Researcher: The target is a DUF5678 domain-containing protein from Bacillales.

Target sequence: MGSLCNCKELVQIKVEADIGADPLWCKVCGFNLDMDKMEISDSLKIQLRAWINDYGAWINVDSDSLIVGGENLEKQHNEIGLRLTEKVMSEIKNKKIVFQPSSMFLNSN

Starting nanobody, numbered sequentially along its chain: EVQLVESGGGVVQPGGSLRLSCAASGFTRSIYTMYWYRQAAGIERELIAAISRLGPTDYVDSVKGRFTISRDNSENTMYLQMNSLRAEDTGLYYCATDGMSTNFIVKEYWGQGTLVTVSS

Modeller: All structures and outcomes here are computed, and only experiments could confirm them.

Researcher: Would swapping the starting design, our parent, for the S30→N + S52→M + D98→Y variant improve binding?

Modeller: No, a setback is predicted. In CDR3, Y98 reaches the target's Q47, R83, L84 and K87, while M52 in CDR2 settles against target A50 and N53. However, binder positions 30 and 98 each give up a hydrogen bond to target Q76, and binder Y37 and L54 lose theirs to target Q47 and D54. These losses may outweigh the added packing.

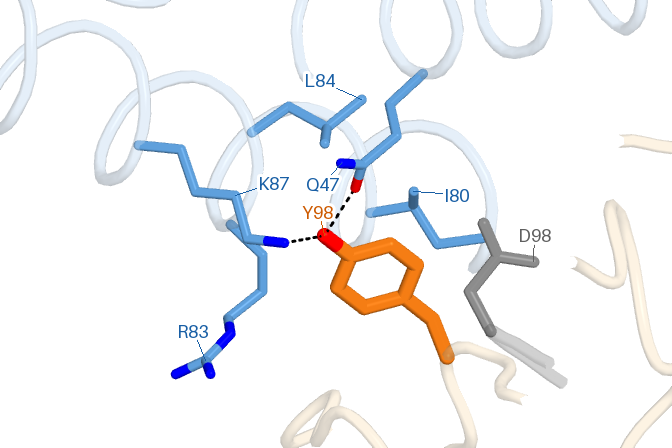
D98→Y, with the old side chain in gray, the new one in orange, and target Q47, I80, R83, L84 and K87 in blue. Each close-up shows one of several predicted models, with close polar atoms joined by dashes; the text follows the consensus of the predictions, so the two can differ.

Researcher: What's the binding verdict on Y32→L + L54→S + E108→D?

Modeller: Unfavorable: weaker predicted binding. Y32 in CDR1 lies among target D54, L73, Q76, H77 and I80, and hydrogen-bonds to the L73 backbone. Here the smaller leucine finds no lasting contact. S54 adds hydrogen bonds to target N53 and D54, and D108 moves the salt bridge from target K87 to R83, apparently without compensating.

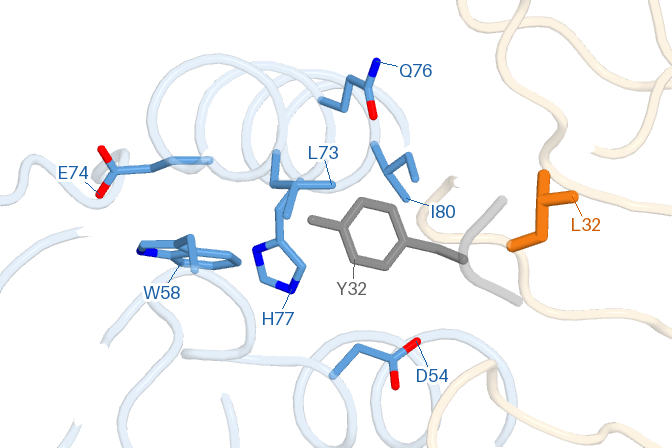
Y32→L beside target D54, L73, Q76, H77 and I80.

Researcher: Is D98→I + M100→L expected to increase affinity?

Modeller: No, a large decrease is expected. In the parent, both residues touch target Q76, and D98 also meets target I80. The variant cannot be placed reliably on the target, so there are no new contacts to explain the drop.

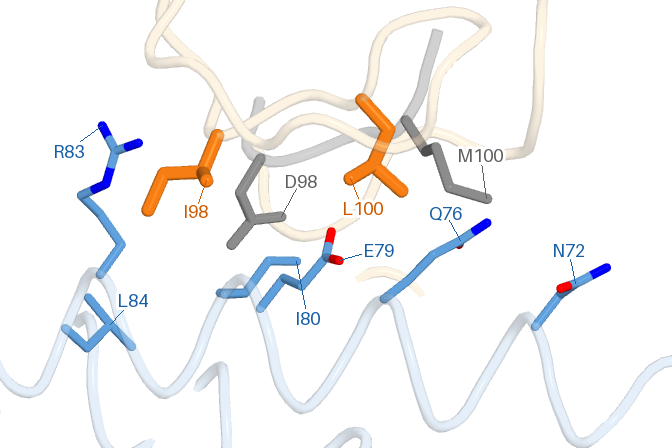
D98→I + M100→L with target Q76, E79, I80 and R83.

Researcher: Could Y32→K + P56→H boost binding?

Modeller: No, it is predicted to reduce binding sharply. A flexible, charged lysine replaces the tyrosine ring lying against target L73 and I80, and histidine replaces the rigid proline against target N53. Either could disturb the fit, but no dependable complex emerges to tell us.

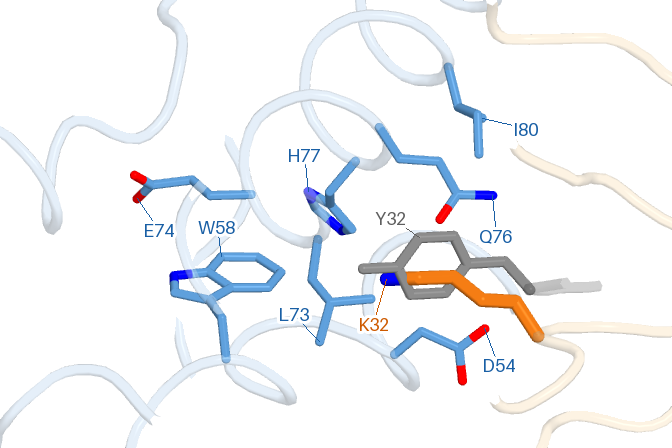
Y32→K among target D54, L73, Q76, H77 and I80.

Researcher: What's Y32→N + S52→H + D98→Y likely to do to binding?

Modeller: Diminish it greatly, the prediction says, leaving the binding arrangement uncertain. Asparagine lacks the broad packing surface of Y32, while histidine puts a ring where S52 only brushes target A50, N53 and D54. Lost packing and crowding are both plausible, and the role of Y98 cannot be separated out.

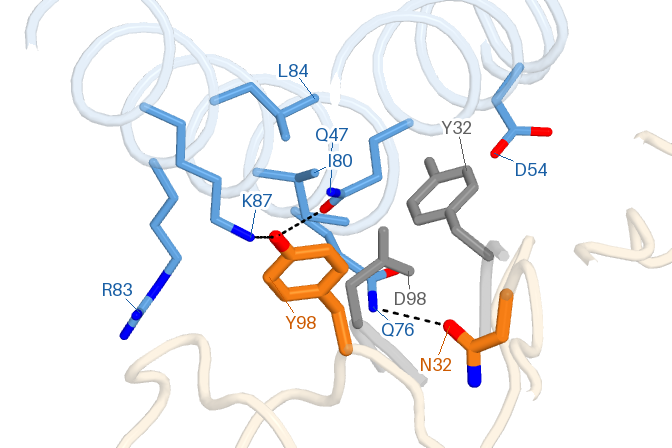
Y32→N + D98→Y with target Q47, D54, Q76, I80 and R83.

Researcher: Would the S52→T + G99→N variant improve on the parent?

Modeller: No, it is a computed setback. T52 rests against target A50, while N99 loses glycine's faint contact with target Q76. Binder F104 gains contact with target K75, but binder Y32 and R53 lose hydrogen bonds to target L73 and D54. Small edits may be shifting the neighboring loops.

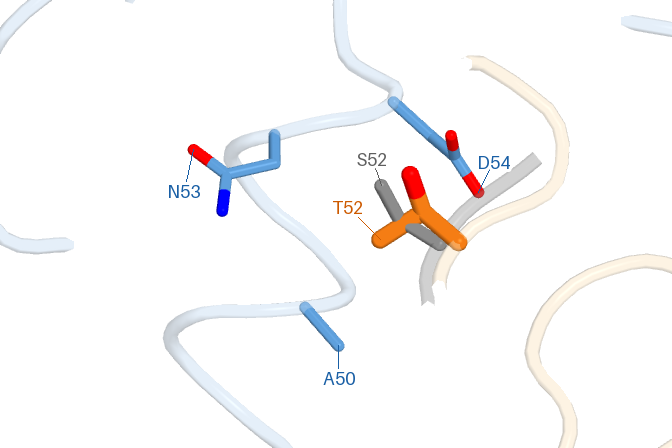
S52→T facing target A50, N53 and D54.

Researcher: What's the verdict on S52→H + G99→F?

Modeller: Very unfavorable: much weaker modelled binding. Two small residues that only graze the target become rings. They may not have room, although without a trustworthy structure that remains an inference.

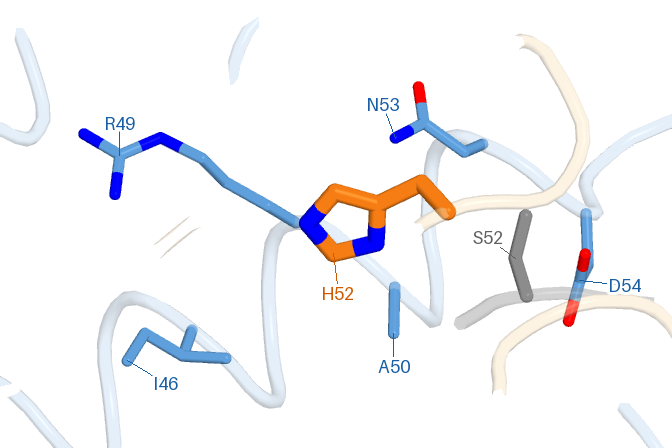
S52→H near target R49, A50, N53 and D54.

Researcher: Should we expect higher affinity from S52→T + M100→L?

Modeller: No, a decrease is expected. L100 keeps methionine's contact with target Q76, and T52 gains a hydrogen bond to target D54. Yet the backbones of binder R53 and L54 let go of that same aspartate, and binder Y32 loses its bond to target L73. The local gain comes with losses around it.

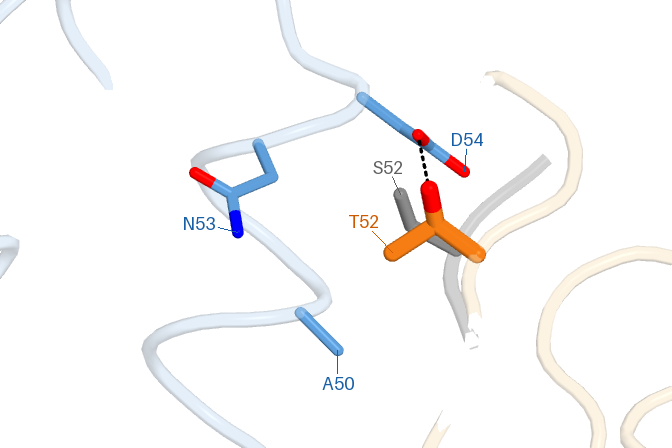
S52→T alongside target A50, N53 and D54.

Researcher: Could S52→T + E108→D strengthen binding?

Modeller: No, it is predicted to weaken it. T52 again bonds to target D54, and D108 pairs with target R83 as well as K87. The only loss is the hydrogen bond from binder Y37 to target Q47, so the contacts do not readily explain this trial.

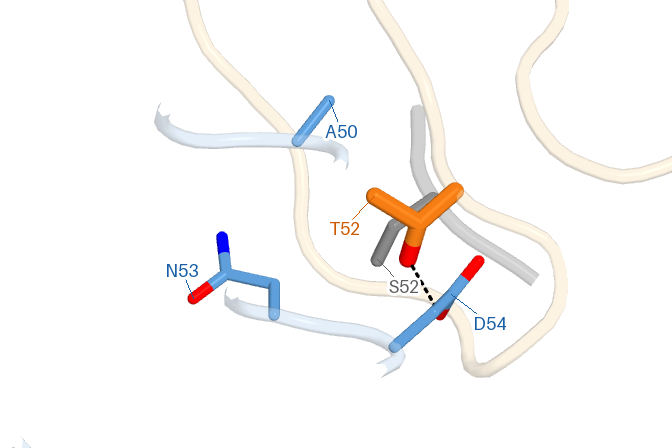
S52→T with the target's A50, N53 and D54.

Researcher: What is S52→K + R53→H + M100→T likely to do?

Modeller: Likely diminish binding severely, with no reliable placement predicted. Lysine is far longer than the serine beside target A50, histidine replaces a residue whose backbone bonds to target D54, and threonine shortens the side chain against target Q76. Their separate effects are unknown.

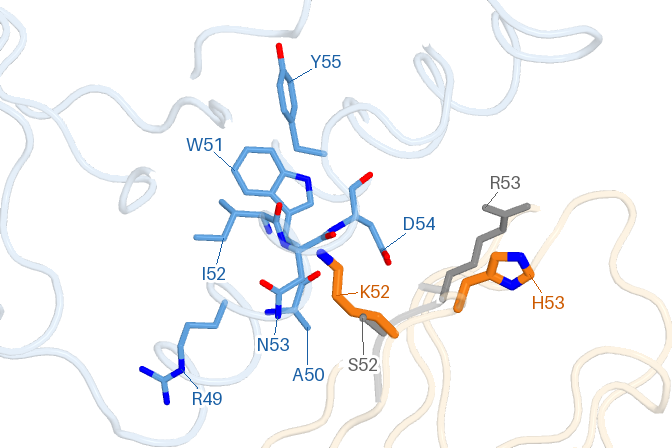
S52→K + R53→H laid onto the parent's pose, near target A50, N53 and D54.

Researcher: Would trading the parent for T33→R + V106→H + E108→A be an improvement?

Modeller: No, a major setback is predicted. Arginine may be too large where T33 meets target A50. Histidine changes the hydrophobic side chain against target Q76, E79 and I80, and alanine cannot keep the salt bridge to target K87. The variant's geometry is too uncertain to check these ideas.

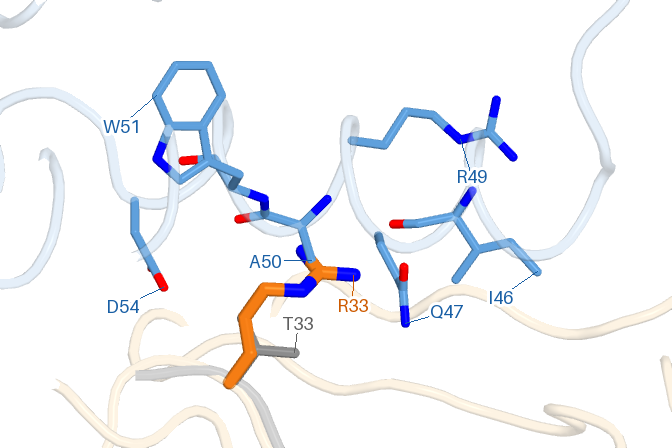
T33→R overlaid on the parent's pose, with target Q47, A50, W51 and D54.

Researcher: What's the binding verdict on R53→E + L54→F + D58→M?

Modeller: Unfavorable: weaker computed binding, so the starting design remains the parent. F54 reaches target A57, and M58 lies along target I46, R49 and A50. But the salt bridge to R49 disappears, as do both backbone bonds to target D54, and binder Y32 loses part of its contact. Hydrophobic surface seems a poor exchange for these polar links, and E53 may be repelled by target D54.

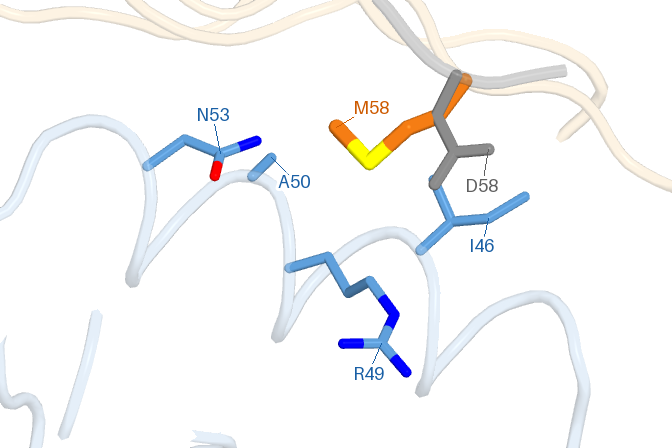
D58→M beside target I46, R49, A50 and N53.

Researcher: Is Y32→L + G99→A expected to increase affinity?

Modeller: Yes, an increase is expected, and this becomes the parent. L32 keeps tyrosine's packing against target D54, L73, Q76 and H77, while A99, like glycine, only skims Q76. Binder T33 gains hydrogen bonds to target D54, and binder S52 gains one to the target's A50 backbone, although binder Y37 and L54 lose theirs.

The same leucine has no stable contact when paired with L54→S + E108→D, so its surroundings appear to matter. Alanine may restrain CDR3 and help the loops settle, but no trial tests it alone.

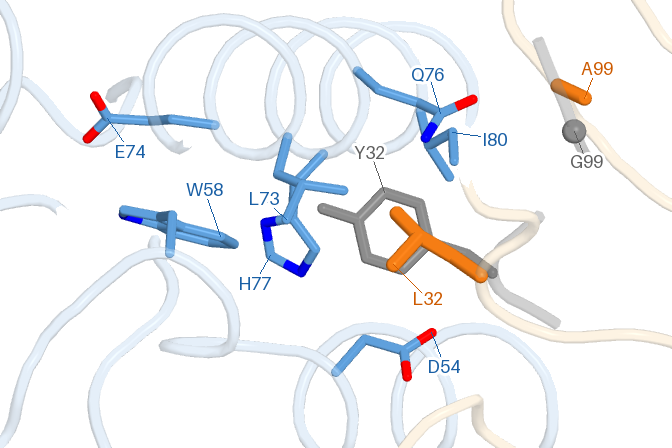
Y32→L + G99→A with target D54, L73, Q76 and H77.

Researcher: Could R29→Y + D98→I boost binding?

Modeller: Yes, a boost is predicted, and both edits carry forward. R29 has no persistent partner, whereas Y29 lies against target N72. I98 keeps the contact with target I80 and replaces aspartate's salt bridge to target R83 with packing, plausibly along the arginine's hydrocarbon stem. Binder Y37 also regains its bond to target Q47. D98→I fares very badly with M100→L on the starting design, so its value may depend on context.

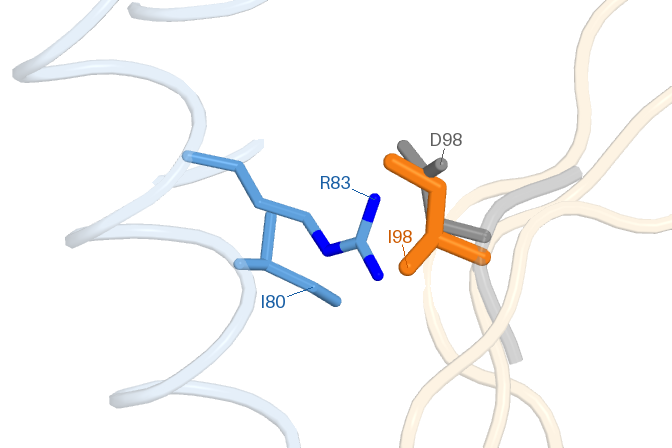
D98→I next to target I80 and R83.

Researcher: What's S30→P + M100→F + V106→L likely to do to binding?

Modeller: Enhance it, by the prediction, making this the new parent. P30 gives up serine's backbone bond to target Q76 but extends the packing from target L73 to the loop residues I67 and G69. F100 covers target K75, Q76 and E79, and its backbone bonds to Q76. L106 keeps valine's contacts and adds packing against target I80 and R83.

Binder Y29 also gains a hydrogen bond to target N72, which binder F104 now touches. Broader nonpolar coverage of this helix and its neighboring loop may explain the gain, though credit belongs to the edits together.

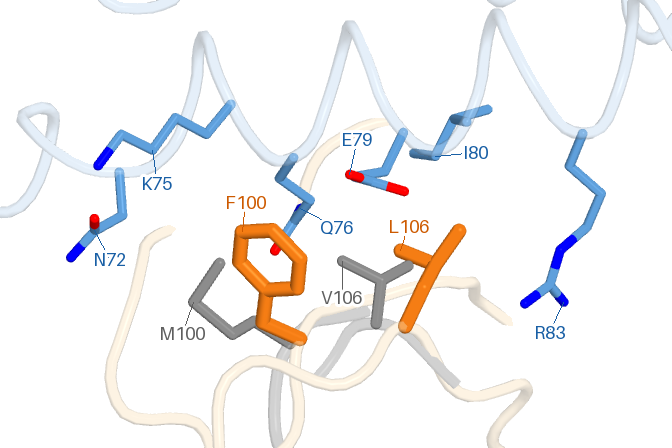
M100→F + V106→L along target K75, Q76, E79, I80 and R83.

Researcher: Would replacing the parent with S52→H + D58→W improve our binder?

Modeller: No, the prediction is a large setback, with no credible binding geometry. The edits remove the serine bonded to the target's A50 backbone and the aspartate paired with target R49. Bulky rings probably fit these close polar contacts poorly.

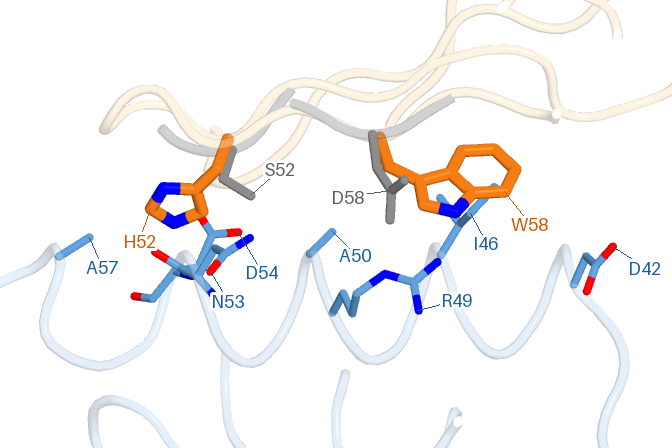
S52→H + D58→W laid onto the parent's pose, with target I46, R49, A50 and N53.

Researcher: What's the verdict on Y29→T + L106→I?

Modeller: Indifferent: no real change in predicted binding, so the parent stays. T29 hydrogen-bonds to target Q76 in place of tyrosine's contacts with target N72. I106 still meets target E79 and I80 but releases R83. Both positions seem to allow some variation.

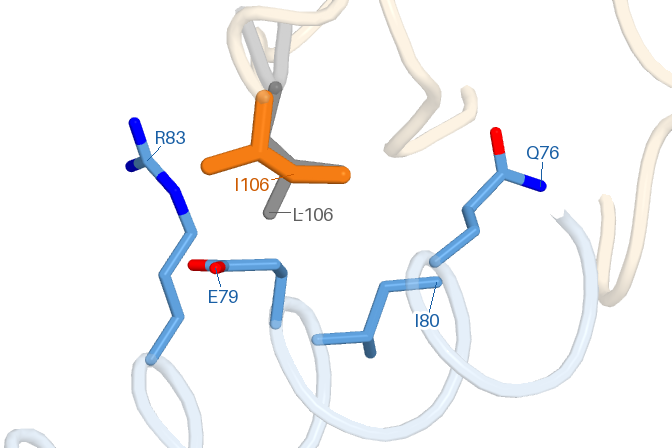
L106→I near target Q76, E79, I80 and R83.

Researcher: Is I98→E + F100→L expected to raise affinity?

Modeller: No, essentially no change is expected, and neither edit is kept. E98 still touches target I80 and adds a salt bridge to target R83, while L100 reproduces phenylalanine's contacts. Nearby gains and losses may cancel: binder P30 bonds to target Q76, for example, while binder Y29 loses its bond to target N72.

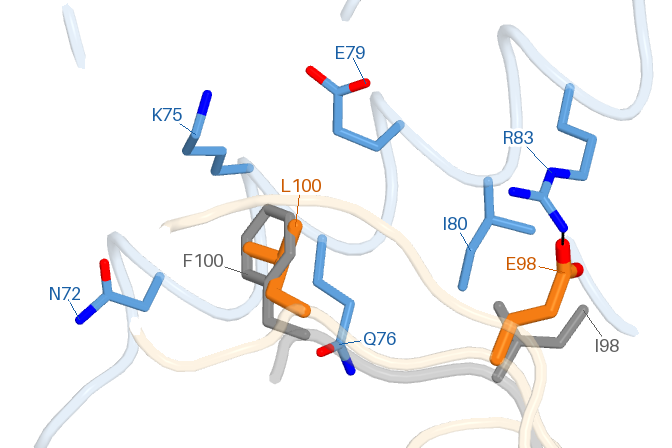
I98→E + F100→L with target K75, Q76, E79, I80 and R83.

Researcher: Which design comes out best overall?

Modeller: The one carrying R29→Y + S30→P + Y32→L + D98→I + G99→A + M100→F + V106→L. It is predicted to bind far better than the starting design, and its interface is modelled with confidence.

Its sequence: EVQLVESGGGVVQPGGSLRLSCAASGFTYPILTMYWYRQAAGIERELIAAISRLGPTDYVDSVKGRFTISRDNSENTMYLQMNSLRAEDTGLYYCATIAFSTNFILKEYWGQGTLVTVSS

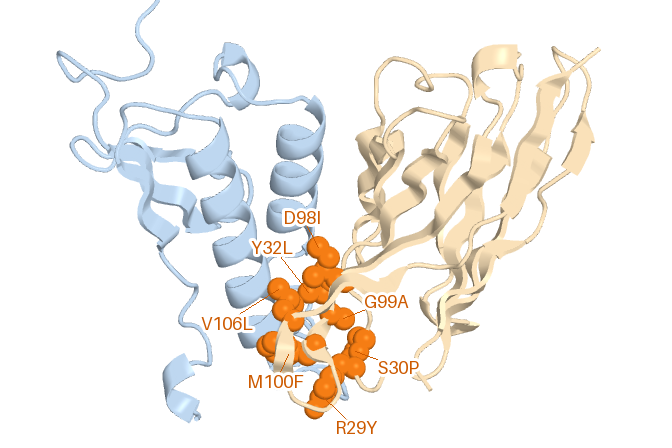
The whole final complex, with the target in pale blue, the binder in pale orange, and side chains that differ from the start as orange spheres.

Researcher: So what does this target want from a binder?

Modeller: Along the target helix from S43 to D54, the predictions favor compact polar partners. Binder T33 and S52 hydrogen-bond to the target's A50 backbone, binder T33 and the R53 backbone hold target D54, and binder D58 pairs with target R49. Binder Y35, L47, L54 and P56 supply the surrounding packing.

From target I67 to R83, they favor broad, mostly nonpolar coverage: Y29 and P30 in CDR1, and I98, F100, F104 and L106 in CDR3, with binder E108 providing an acid for target R83. This side appears more forgiving, since threonine at binder position 29 with isoleucine at 106, or glutamate at 98 with leucine at 100, does about as well. Leucine at binder position 32 is favored in combination with alanine at 99.

The predictions argue against enlarging binder S52, as every variant that does so loses ground, even with threonine. They also disfavor variants with arginine at 33, lysine or asparagine at 32, or a large hydrophobic residue in place of D58. Because every trial combines edits, these preferences are inferred from combinations. Overall, they favor preserving the compact polar contacts around target R49, A50 and D54 while extending the packing around target L73, E79 and I80.